The target is the type VII secretion protein EsaB from Macrococcus.

Target sequence: MKNHIDITFQMINSKEKYDLSIPEFITFNELYLLVCDAYQIDVSLNYPIFKNLNKGIVMTPDDIVSEQVISNGDLLILL

Starting nanobody, numbered sequentially along its chain: QVQLVETGGGLVQAGGSLRLSCAASGNITDFYIMGWYRQAPGKQRELVAAIAIDGRIKYADSVQGRFTISRDNAKNAVYLQMNSLTPEDTAVYFCNAGRPRRKPGPLFEDYWGQGTQVTVSS

Folding the sequences together gives this model.
Amino acid sequence: MKNHIDITFQMINSKEKYDLSIPEFITFNELYLLVCDAYQIDVSLNYPIFKNLNKGIVMTPDDIVSEQVISNGDLLILL
Amino acid sequence: QVQLVETGGGLVQAGGSLRLSCAASGNITDFYIMGWYRQAPGKQRELVAAIAIDGRIKYADSVQGRFTISRDNAKNAVYLQMNSLTPEDTAVYFCNAGRPRRKPGPLFEDYWGQGTQVTVSS
Repeated sequence: MKNHIDITFQMINSKEKYDLSIPEFITFNELYLLVCDAYQIDVSLNYPIFKNLNKGIVMTPDDIVSEQVISNGDLLILL
Repeated sequence: QVQLVETGGGLVQAGGSLRLSCAASGNITDFYIMGWYRQAPGKQRELVAAIAIDGRIKYADSVQGRFTISRDNAKNAVYLQMNSLTPEDTAVYFCNAGRPRRKPGPLFEDYWGQGTQVTVSS
């Protein structure tokens, strides 16, 4: 089924990397909240900014995942 | 435990309309995203339309302006009004619904219906 994309997630101040299957029709703010809920991370950011390290692109909280340039296996860093 | 049941498929002449319905069985509620995908013979399954619980909607470019997605959260149902149908719309249409898993690993658990055939004759 092609309604999810596989990415690696990492917070900027952490060595931990998470392999995630994320739904395409969500915003990056929703992605942040889902990850925090799934991994028991306290929600501390009001405006989560992501960087796709493989593409050199910054994504804002209101951007929709399916509208961004993201390939399977890309590393997304939460700044 | 959750079943998605599609109705409303069938045969229609070009220019005609169909309305697809999909309802989730059981006491499971709060699907975050519901939507419709379609697959024509020999082609990959593609998004037709999706609707989030907050009302955000996305359409595939090929159906924009002709199809309308809606949802009834109380009934845990999603609908697709398909107008101005052409033979290129012929496909099996699948209902999809997803909700947060709230656990490490995949962020959503997704459910799929069995599919309903839509055939548009010229």

Nothing here has been measured: all structures and effects on binding are computed predictions.

## Variant 1: p.Gly105Arg

Gly105, in the binder's CDR3, hydrogen-bonds through its backbone to target Tyr39. The p.Gly105Arg variant is predicted to lose much of the starting design's affinity. No reliable pose emerges. Glycine fits tight spaces and unusual backbone angles, and arginine probably cannot do so here.

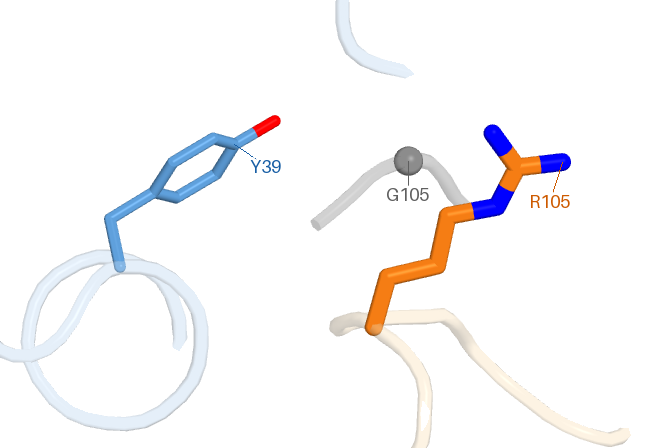
The p.Gly105Arg swap is overlaid on the earlier pose near Tyr39, with the old side chain gray, the new one orange and target residues blue. Here and below, any dashes link polar atoms that lie close in one sampled model; the description keeps to bonds found in a majority of the models.

## Variant 2: p.Phe108Leu

CDR3's Phe108 rests against target Pro23 and Leu34. With p.Phe108Leu in place, the binder is expected to underperform the current lead, still the starting design. Leucine keeps Pro23 but loses Leu34, suggesting a poorer fit to this hydrophobic patch. Binder Trp112 also leaves target Asn3, while binder Pro106 settles against target Ser21.

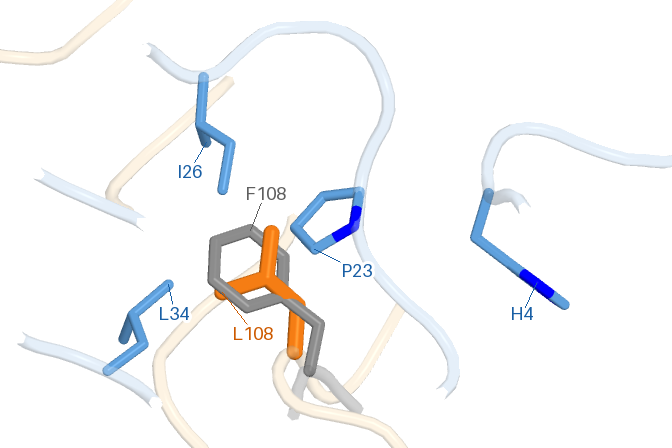
The p.Phe108Leu swap is shown with target His4, Pro23, Ile26 and Leu34.

## Variant 3: p.Pro106Arg

Pro106 in CDR3 only grazes target Ser21. The computed binding of p.Pro106Arg is judged better, and it becomes the current lead. Arginine lies against Ser21, and binder Gly105 gains a backbone hydrogen bond to that same strand residue. Binder Asp110 gains a bond to target Asn3, although binder Leu107 and Trp112 each lose a contact. Removing proline's ring may let the loop pair more closely with the target strand.

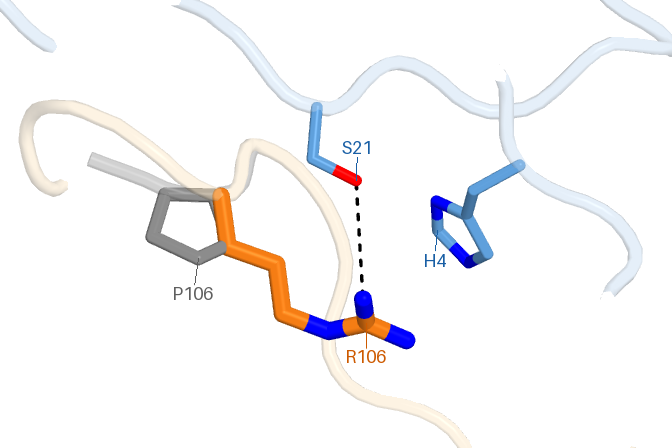
The p.Pro106Arg swap appears beside target His4 and Ser21.

## Variant 4: p.Ala50Pro

Ala50 in CDR2 touches Phe25, on a target loop. Predicted binding after p.Ala50Pro improves, so this swap joins Arg106 in the current lead. Proline touches the same residue, so the contacts alone do not explain the gain. Its compact ring may fit Phe25 more snugly.

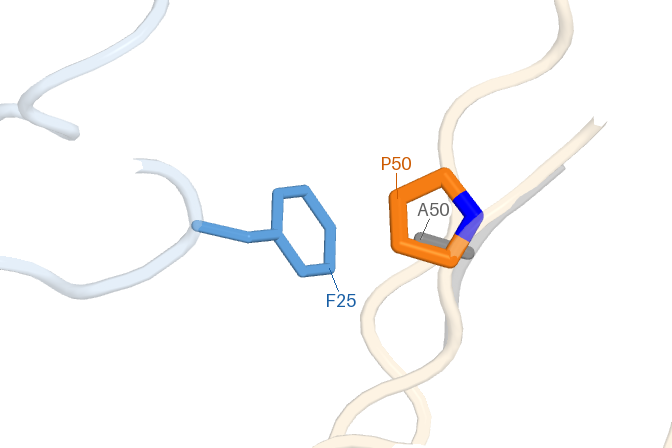
The p.Ala50Pro swap is shown with target Phe25.

## Variant 5: p.Arg56Glu+p.Lys58Val

Both CDR2 residues lie against target Phe25. Arg56 also hydrogen-bonds to its backbone and forms a salt bridge with target Glu30. This variant is expected to lose a great deal of affinity, and its pose is uncertain. Glutamate could repel Glu30 and valine has less reach than lysine, but the two effects cannot be separated.

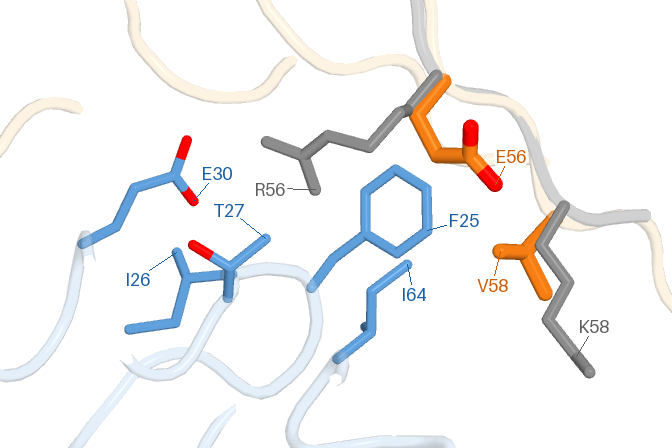
The p.Arg56Glu+p.Lys58Val swaps are overlaid on the earlier pose near target Phe25, Thr27 and Glu30.

## Variant 6: p.Lys103Ser

CDR3's Lys103 just brushes target Ala38. With p.Lys103Ser, the modelled binder matches the current lead, which is retained. Serine is equally peripheral, suggesting that this side chain contributes little. Binder Arg106 picks up contacts with target His4, without evident benefit.

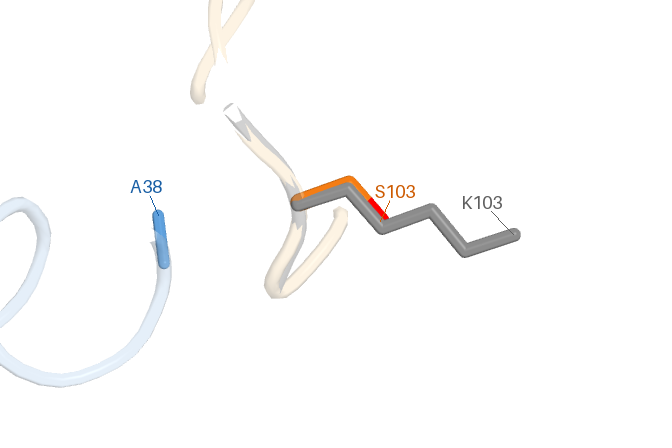
The p.Lys103Ser swap appears beside target Ala38.

## Variant 7: p.Ile33Phe

Ile33 in CDR1 sits against target Phe25. The predicted binding of p.Ile33Phe is judged far worse than the current lead's. The new ring touches target Pro23 as well as Phe25, but binder Lys58 loses its hold on Phe25. The extra bulk probably disturbs the fit around that residue.

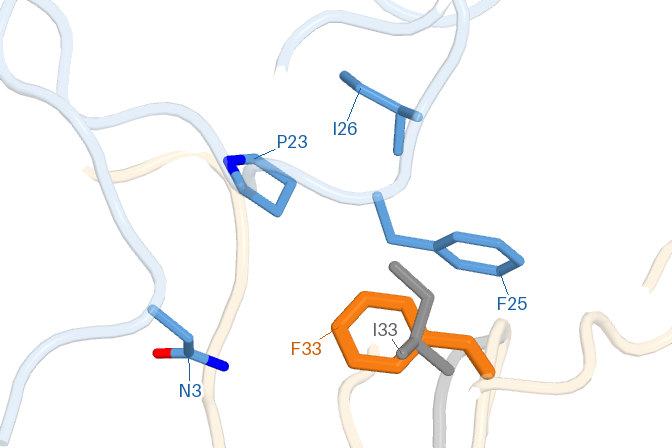
The p.Ile33Phe swap is shown with target Asn3, Pro23, Phe25 and Ile26.

## Variant 8: p.Phe108Leu

In the current lead, Phe108 touches target His4, Pro23 and Leu34. Computed binding after p.Phe108Leu deteriorates in this background too. Leucine keeps Pro23 and Leu34 but loses His4. Binder Tyr32 and Leu107 gain contact with Leu34, while hydrogen bonds from binder Tyr32 and Asn96 disappear. Leucine's shape seems to unsettle its surroundings.

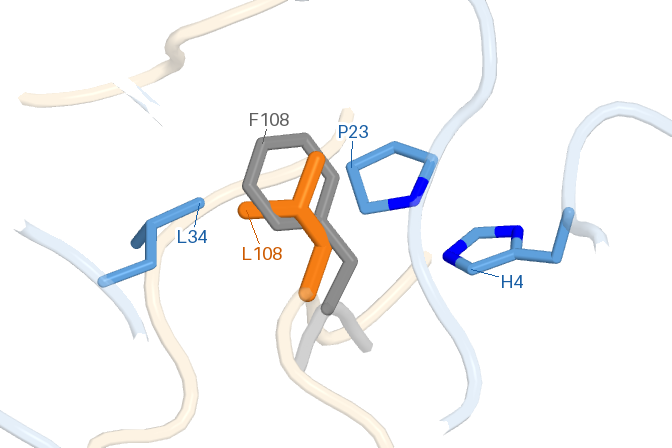
The p.Phe108Leu swap appears with target His4, Pro23 and Leu34.

## Variant 9: p.Ala52Ile+p.Arg56Gln

CDR2's Ala52 touches target Phe25, while Arg56 engages both Phe25 and Glu30. This variant is predicted to lose affinity heavily, with no dependable pose. Neutral glutamine cannot form the salt bridge, and isoleucine may crowd Phe25. Either could be responsible.

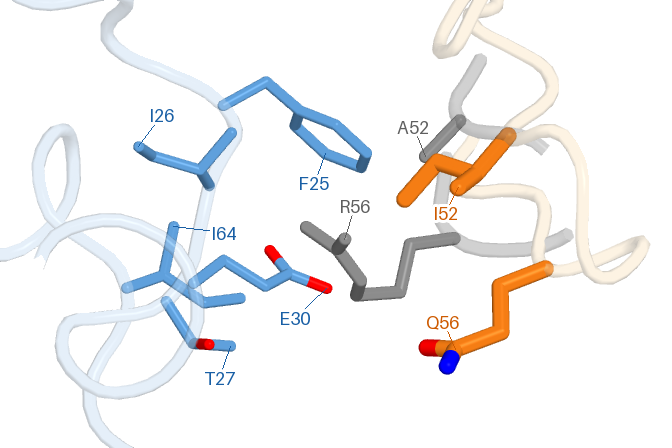
The p.Ala52Ile+p.Arg56Gln swaps are shown near target Phe25, Thr27 and Glu30.

## Variant 10: p.Arg102Tyr

Arg102 in CDR3 lies against Asp37 on a target helix, forming a salt bridge. With p.Arg102Tyr, the binder is expected to match the current lead, and the swap is not kept. Tyrosine still covers Asp37, and binder Pro104 gains contact with target Ala38. The salt bridge appears replaceable, perhaps because packing compensates.

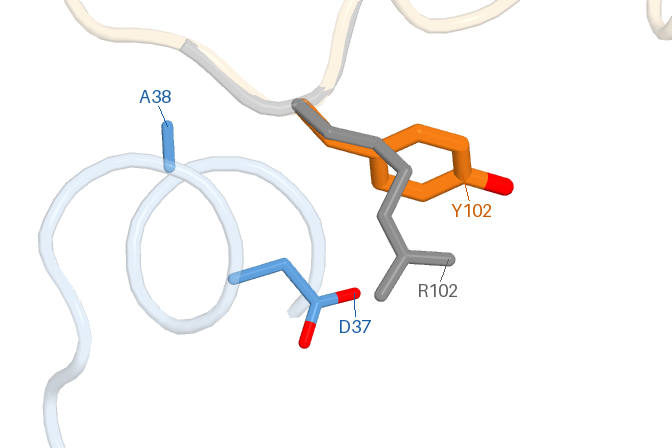
The p.Arg102Tyr swap appears beside target Asp37 and Ala38.

## Variant 11: p.Pro50Leu+p.Ala52Val

Binder Pro50 and Ala52 both meet target Phe25. This variant's computed binding is judged far worse, and no trustworthy pose is found. Both swaps add bulk, so together they may leave too little room for the target's ring.

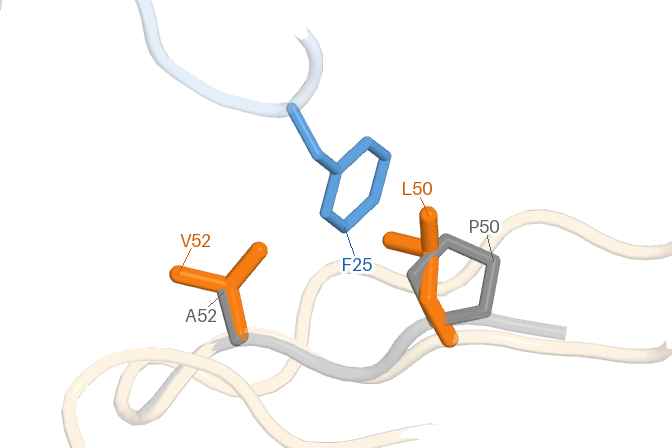
The p.Pro50Leu+p.Ala52Val swaps are overlaid on the earlier pose around target Phe25.

## Variant 12: p.Ile51Val+p.Phe108Ser

CDR2's Ile51 hardly reaches target Phe25, whereas binder Phe108 contacts target His4, Pro23 and Leu34. Predicted binding after these swaps deteriorates sharply, leaving the pose unresolved. Small, polar serine on a hydrophobic patch is the likelier cause, though neither swap is tested alone.

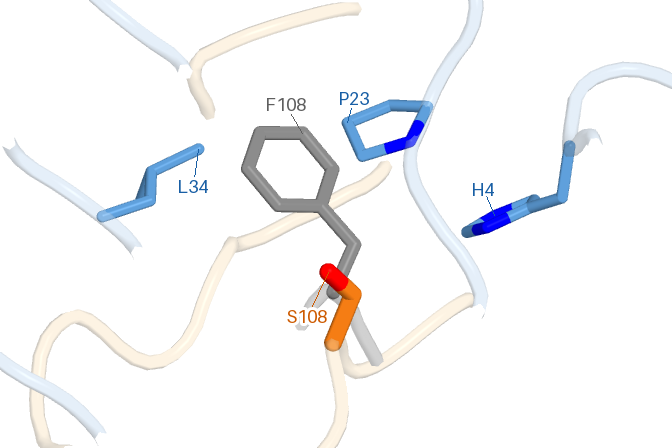
The p.Phe108Ser swap is overlaid on the earlier pose near target His4, Pro23 and Leu34.

## Variant 13: p.Lys58Met

Binder Lys58 runs alongside target Phe25. The p.Lys58Met variant is predicted to lose affinity. Methionine keeps that contact and also touches target Glu67, so packing does not explain the loss. Lysine's positive charge may matter near this acidic residue.

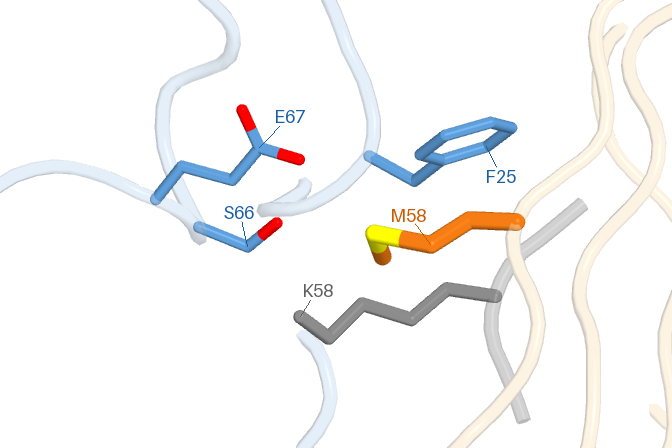
The p.Lys58Met swap is shown with target Phe25, Ser66 and Glu67.

## Variant 14: p.Lys58Phe+p.Pro104Phe

Binder Lys58 contacts target Phe25, and CDR3's Pro104 rests on target Tyr39. With both swaps, the modelled binder falls far short of the current lead and has no convincing pose. Lost charge, added bulk and a looser CDR3 could each contribute.

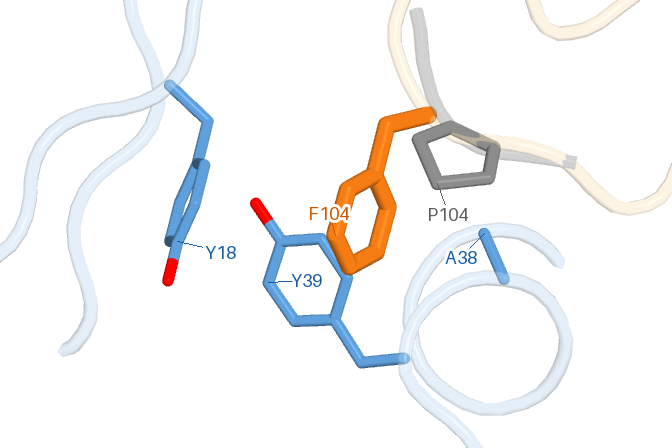
The p.Pro104Phe swap appears with target Tyr18, Ala38 and Tyr39.

## Variant 15: p.Tyr32His+p.Lys103Ser

CDR1's Tyr32 lies against target Glu30 and hydrogen-bonds to it, while binder Lys103 skims target Ala38. This variant's predicted binding is judged equivalent, and the current lead stands. Histidine keeps the hydrogen bond without the packing, serine stays peripheral, and binder Tyr37 leaves target Asn3. Tyrosine's full ring seems dispensable.

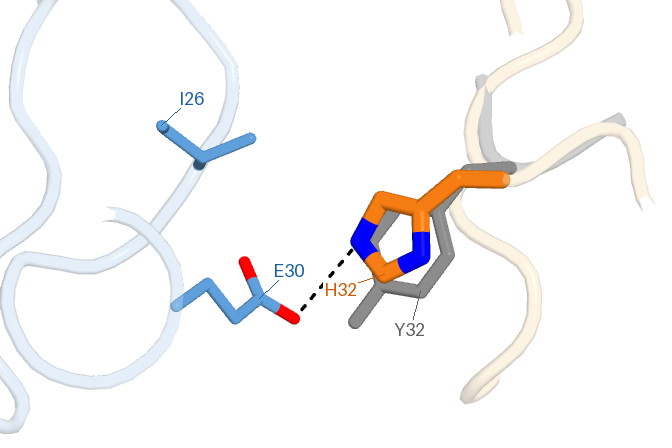
The p.Tyr32His swap is shown beside target Ile26 and Glu30.

## Variant 16: p.Tyr32Leu+p.Phe108Val

Binder Tyr32 hydrogen-bonds to target Glu30, and binder Phe108 covers target His4, Pro23 and Leu34. Computed binding after these swaps improves, and both enter the current lead. Leu32 only lightly touches target Ile26, Glu30 and Leu34, while Val108 keeps all three of phenylalanine's partners. Binder Arg106 gains packing and a hydrogen bond with His4, and binder Leu107 regains Leu34, although binder Asn96 and Asp110 each lose a contact.

The smaller side chains may let CDR3 settle more closely, but neither swap can take the credit alone. Position 108 evidently need not be aromatic, despite the results with leucine.

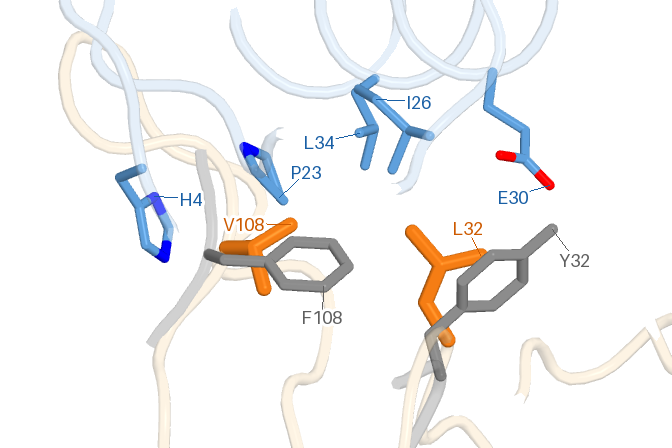
The p.Tyr32Leu+p.Phe108Val swaps appear with target His4, Pro23, Ile26, Glu30 and Leu34.

## Variant 17: p.Ile33Phe

Binder Ile33 still contacts target Phe25, now with Leu32 as its neighbor. The p.Ile33Phe variant is expected to lose affinity. The ring reaches target Pro23, Phe25 and Ile26, but binder Lys58 again loses Phe25, and binder Arg106 loses target His4. New contacts at one position apparently cost more useful ones elsewhere.

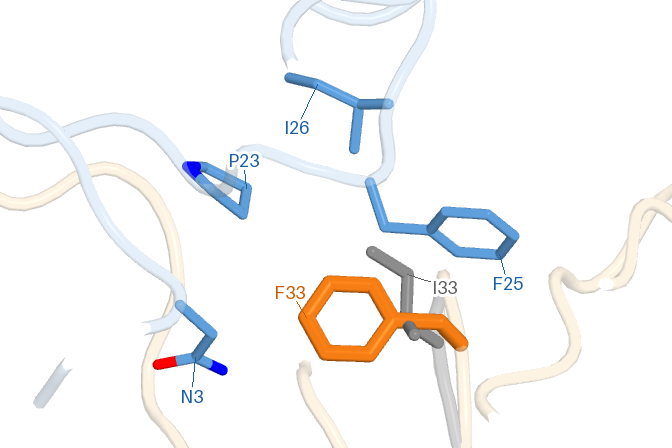
The p.Ile33Phe swap is shown among target Asn3, Pro23, Phe25 and Ile26.

## Variant 18: p.Gly105Tyr+p.Leu107Val

Both CDR3 residues form backbone hydrogen bonds with target Ser21. Gly105 also bonds to target Tyr39, and Leu107 nestles among target Leu20, Ile22 and Leu34. With these swaps, the binder is predicted to underperform the current lead by a wide margin, and its placement is uncertain. Replacing glycine may be enough, as with arginine earlier, though shorter valine could also underfill the hydrophobic site.

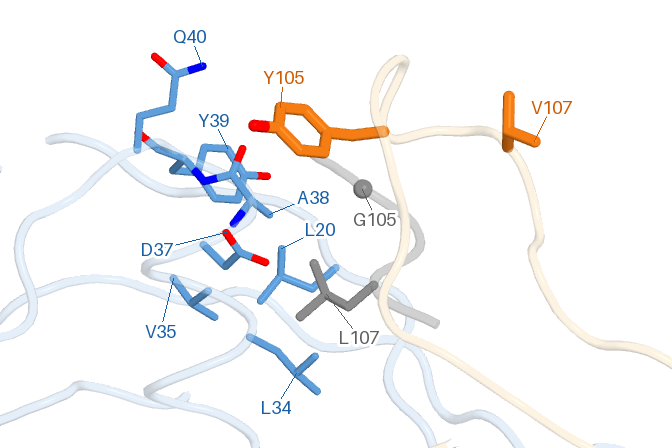
The p.Gly105Tyr+p.Leu107Val swaps are overlaid on the earlier pose near target Leu20, Leu34 and Tyr39.

## Variant 19: p.Lys58Glu

Binder Lys58 lies against target Phe25. The modelled binding of p.Lys58Glu is judged worse. Glutamate keeps the contact but brings a negative charge close to target Glu67. Together with the methionine result, this suggests a preference for positive charge.

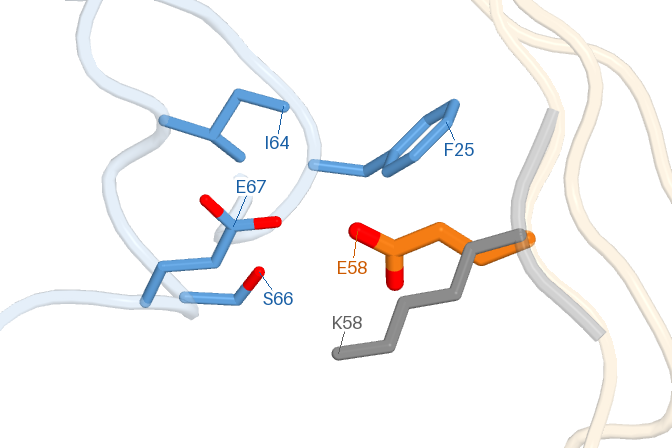
The p.Lys58Glu swap appears with target Phe25, Ser66 and Glu67.

## The resulting design

The best design is variant 16, carrying p.Tyr32Leu+p.Ala50Pro+p.Pro106Arg+p.Phe108Val. It has a confidently modelled interface and is predicted to bind far better than the starting nanobody.

Final sequence: QVQLVETGGGLVQAGGSLRLSCAASGNITDFLIMGWYRQAPGKQRELVAPIAIDGRIKYADSVQGRFTISRDNAKNAVYLQMNSLTPEDTAVYFCNAGRPRRKPGRLVEDYWGQGTQVTVSS

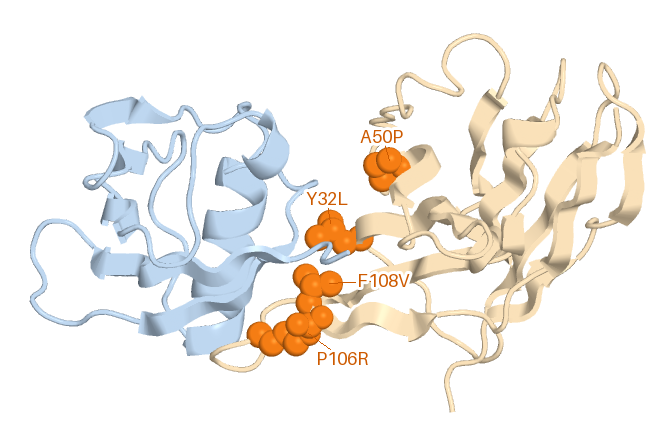
The final complex shows the target in pale blue, the binder in pale orange and side chains that differ from the start as orange spheres.

## What EsaB wants from a binder

The predictions favor a close fit around target Phe25, with compact side chains at binder Ile33, Pro50 and Ala52. They also favor positive charge alongside, with binder Arg56 paired to target Glu30 and binder Lys58 near target Glu67. The evidence for Ala52 and Arg56 comes only from paired swaps.

In CDR3, they favor Gly105 and Leu107 bonding through their backbones to target Ser21, with Arg106 reaching target His4. Leu107 supplies hydrophobic contact with target Leu20, Ile22 and Leu34. Position 108 suits a hydrophobic side chain spanning target His4, Pro23 and Leu34: phenylalanine, or valine when accompanied by Leu32. Binder positions 32, 102 and 103 appear more tolerant.

The predictions argue against added bulk around target Phe25, removal of the positive charges in CDR2, leucine at binder position 108 and large side chains in place of binder Gly105.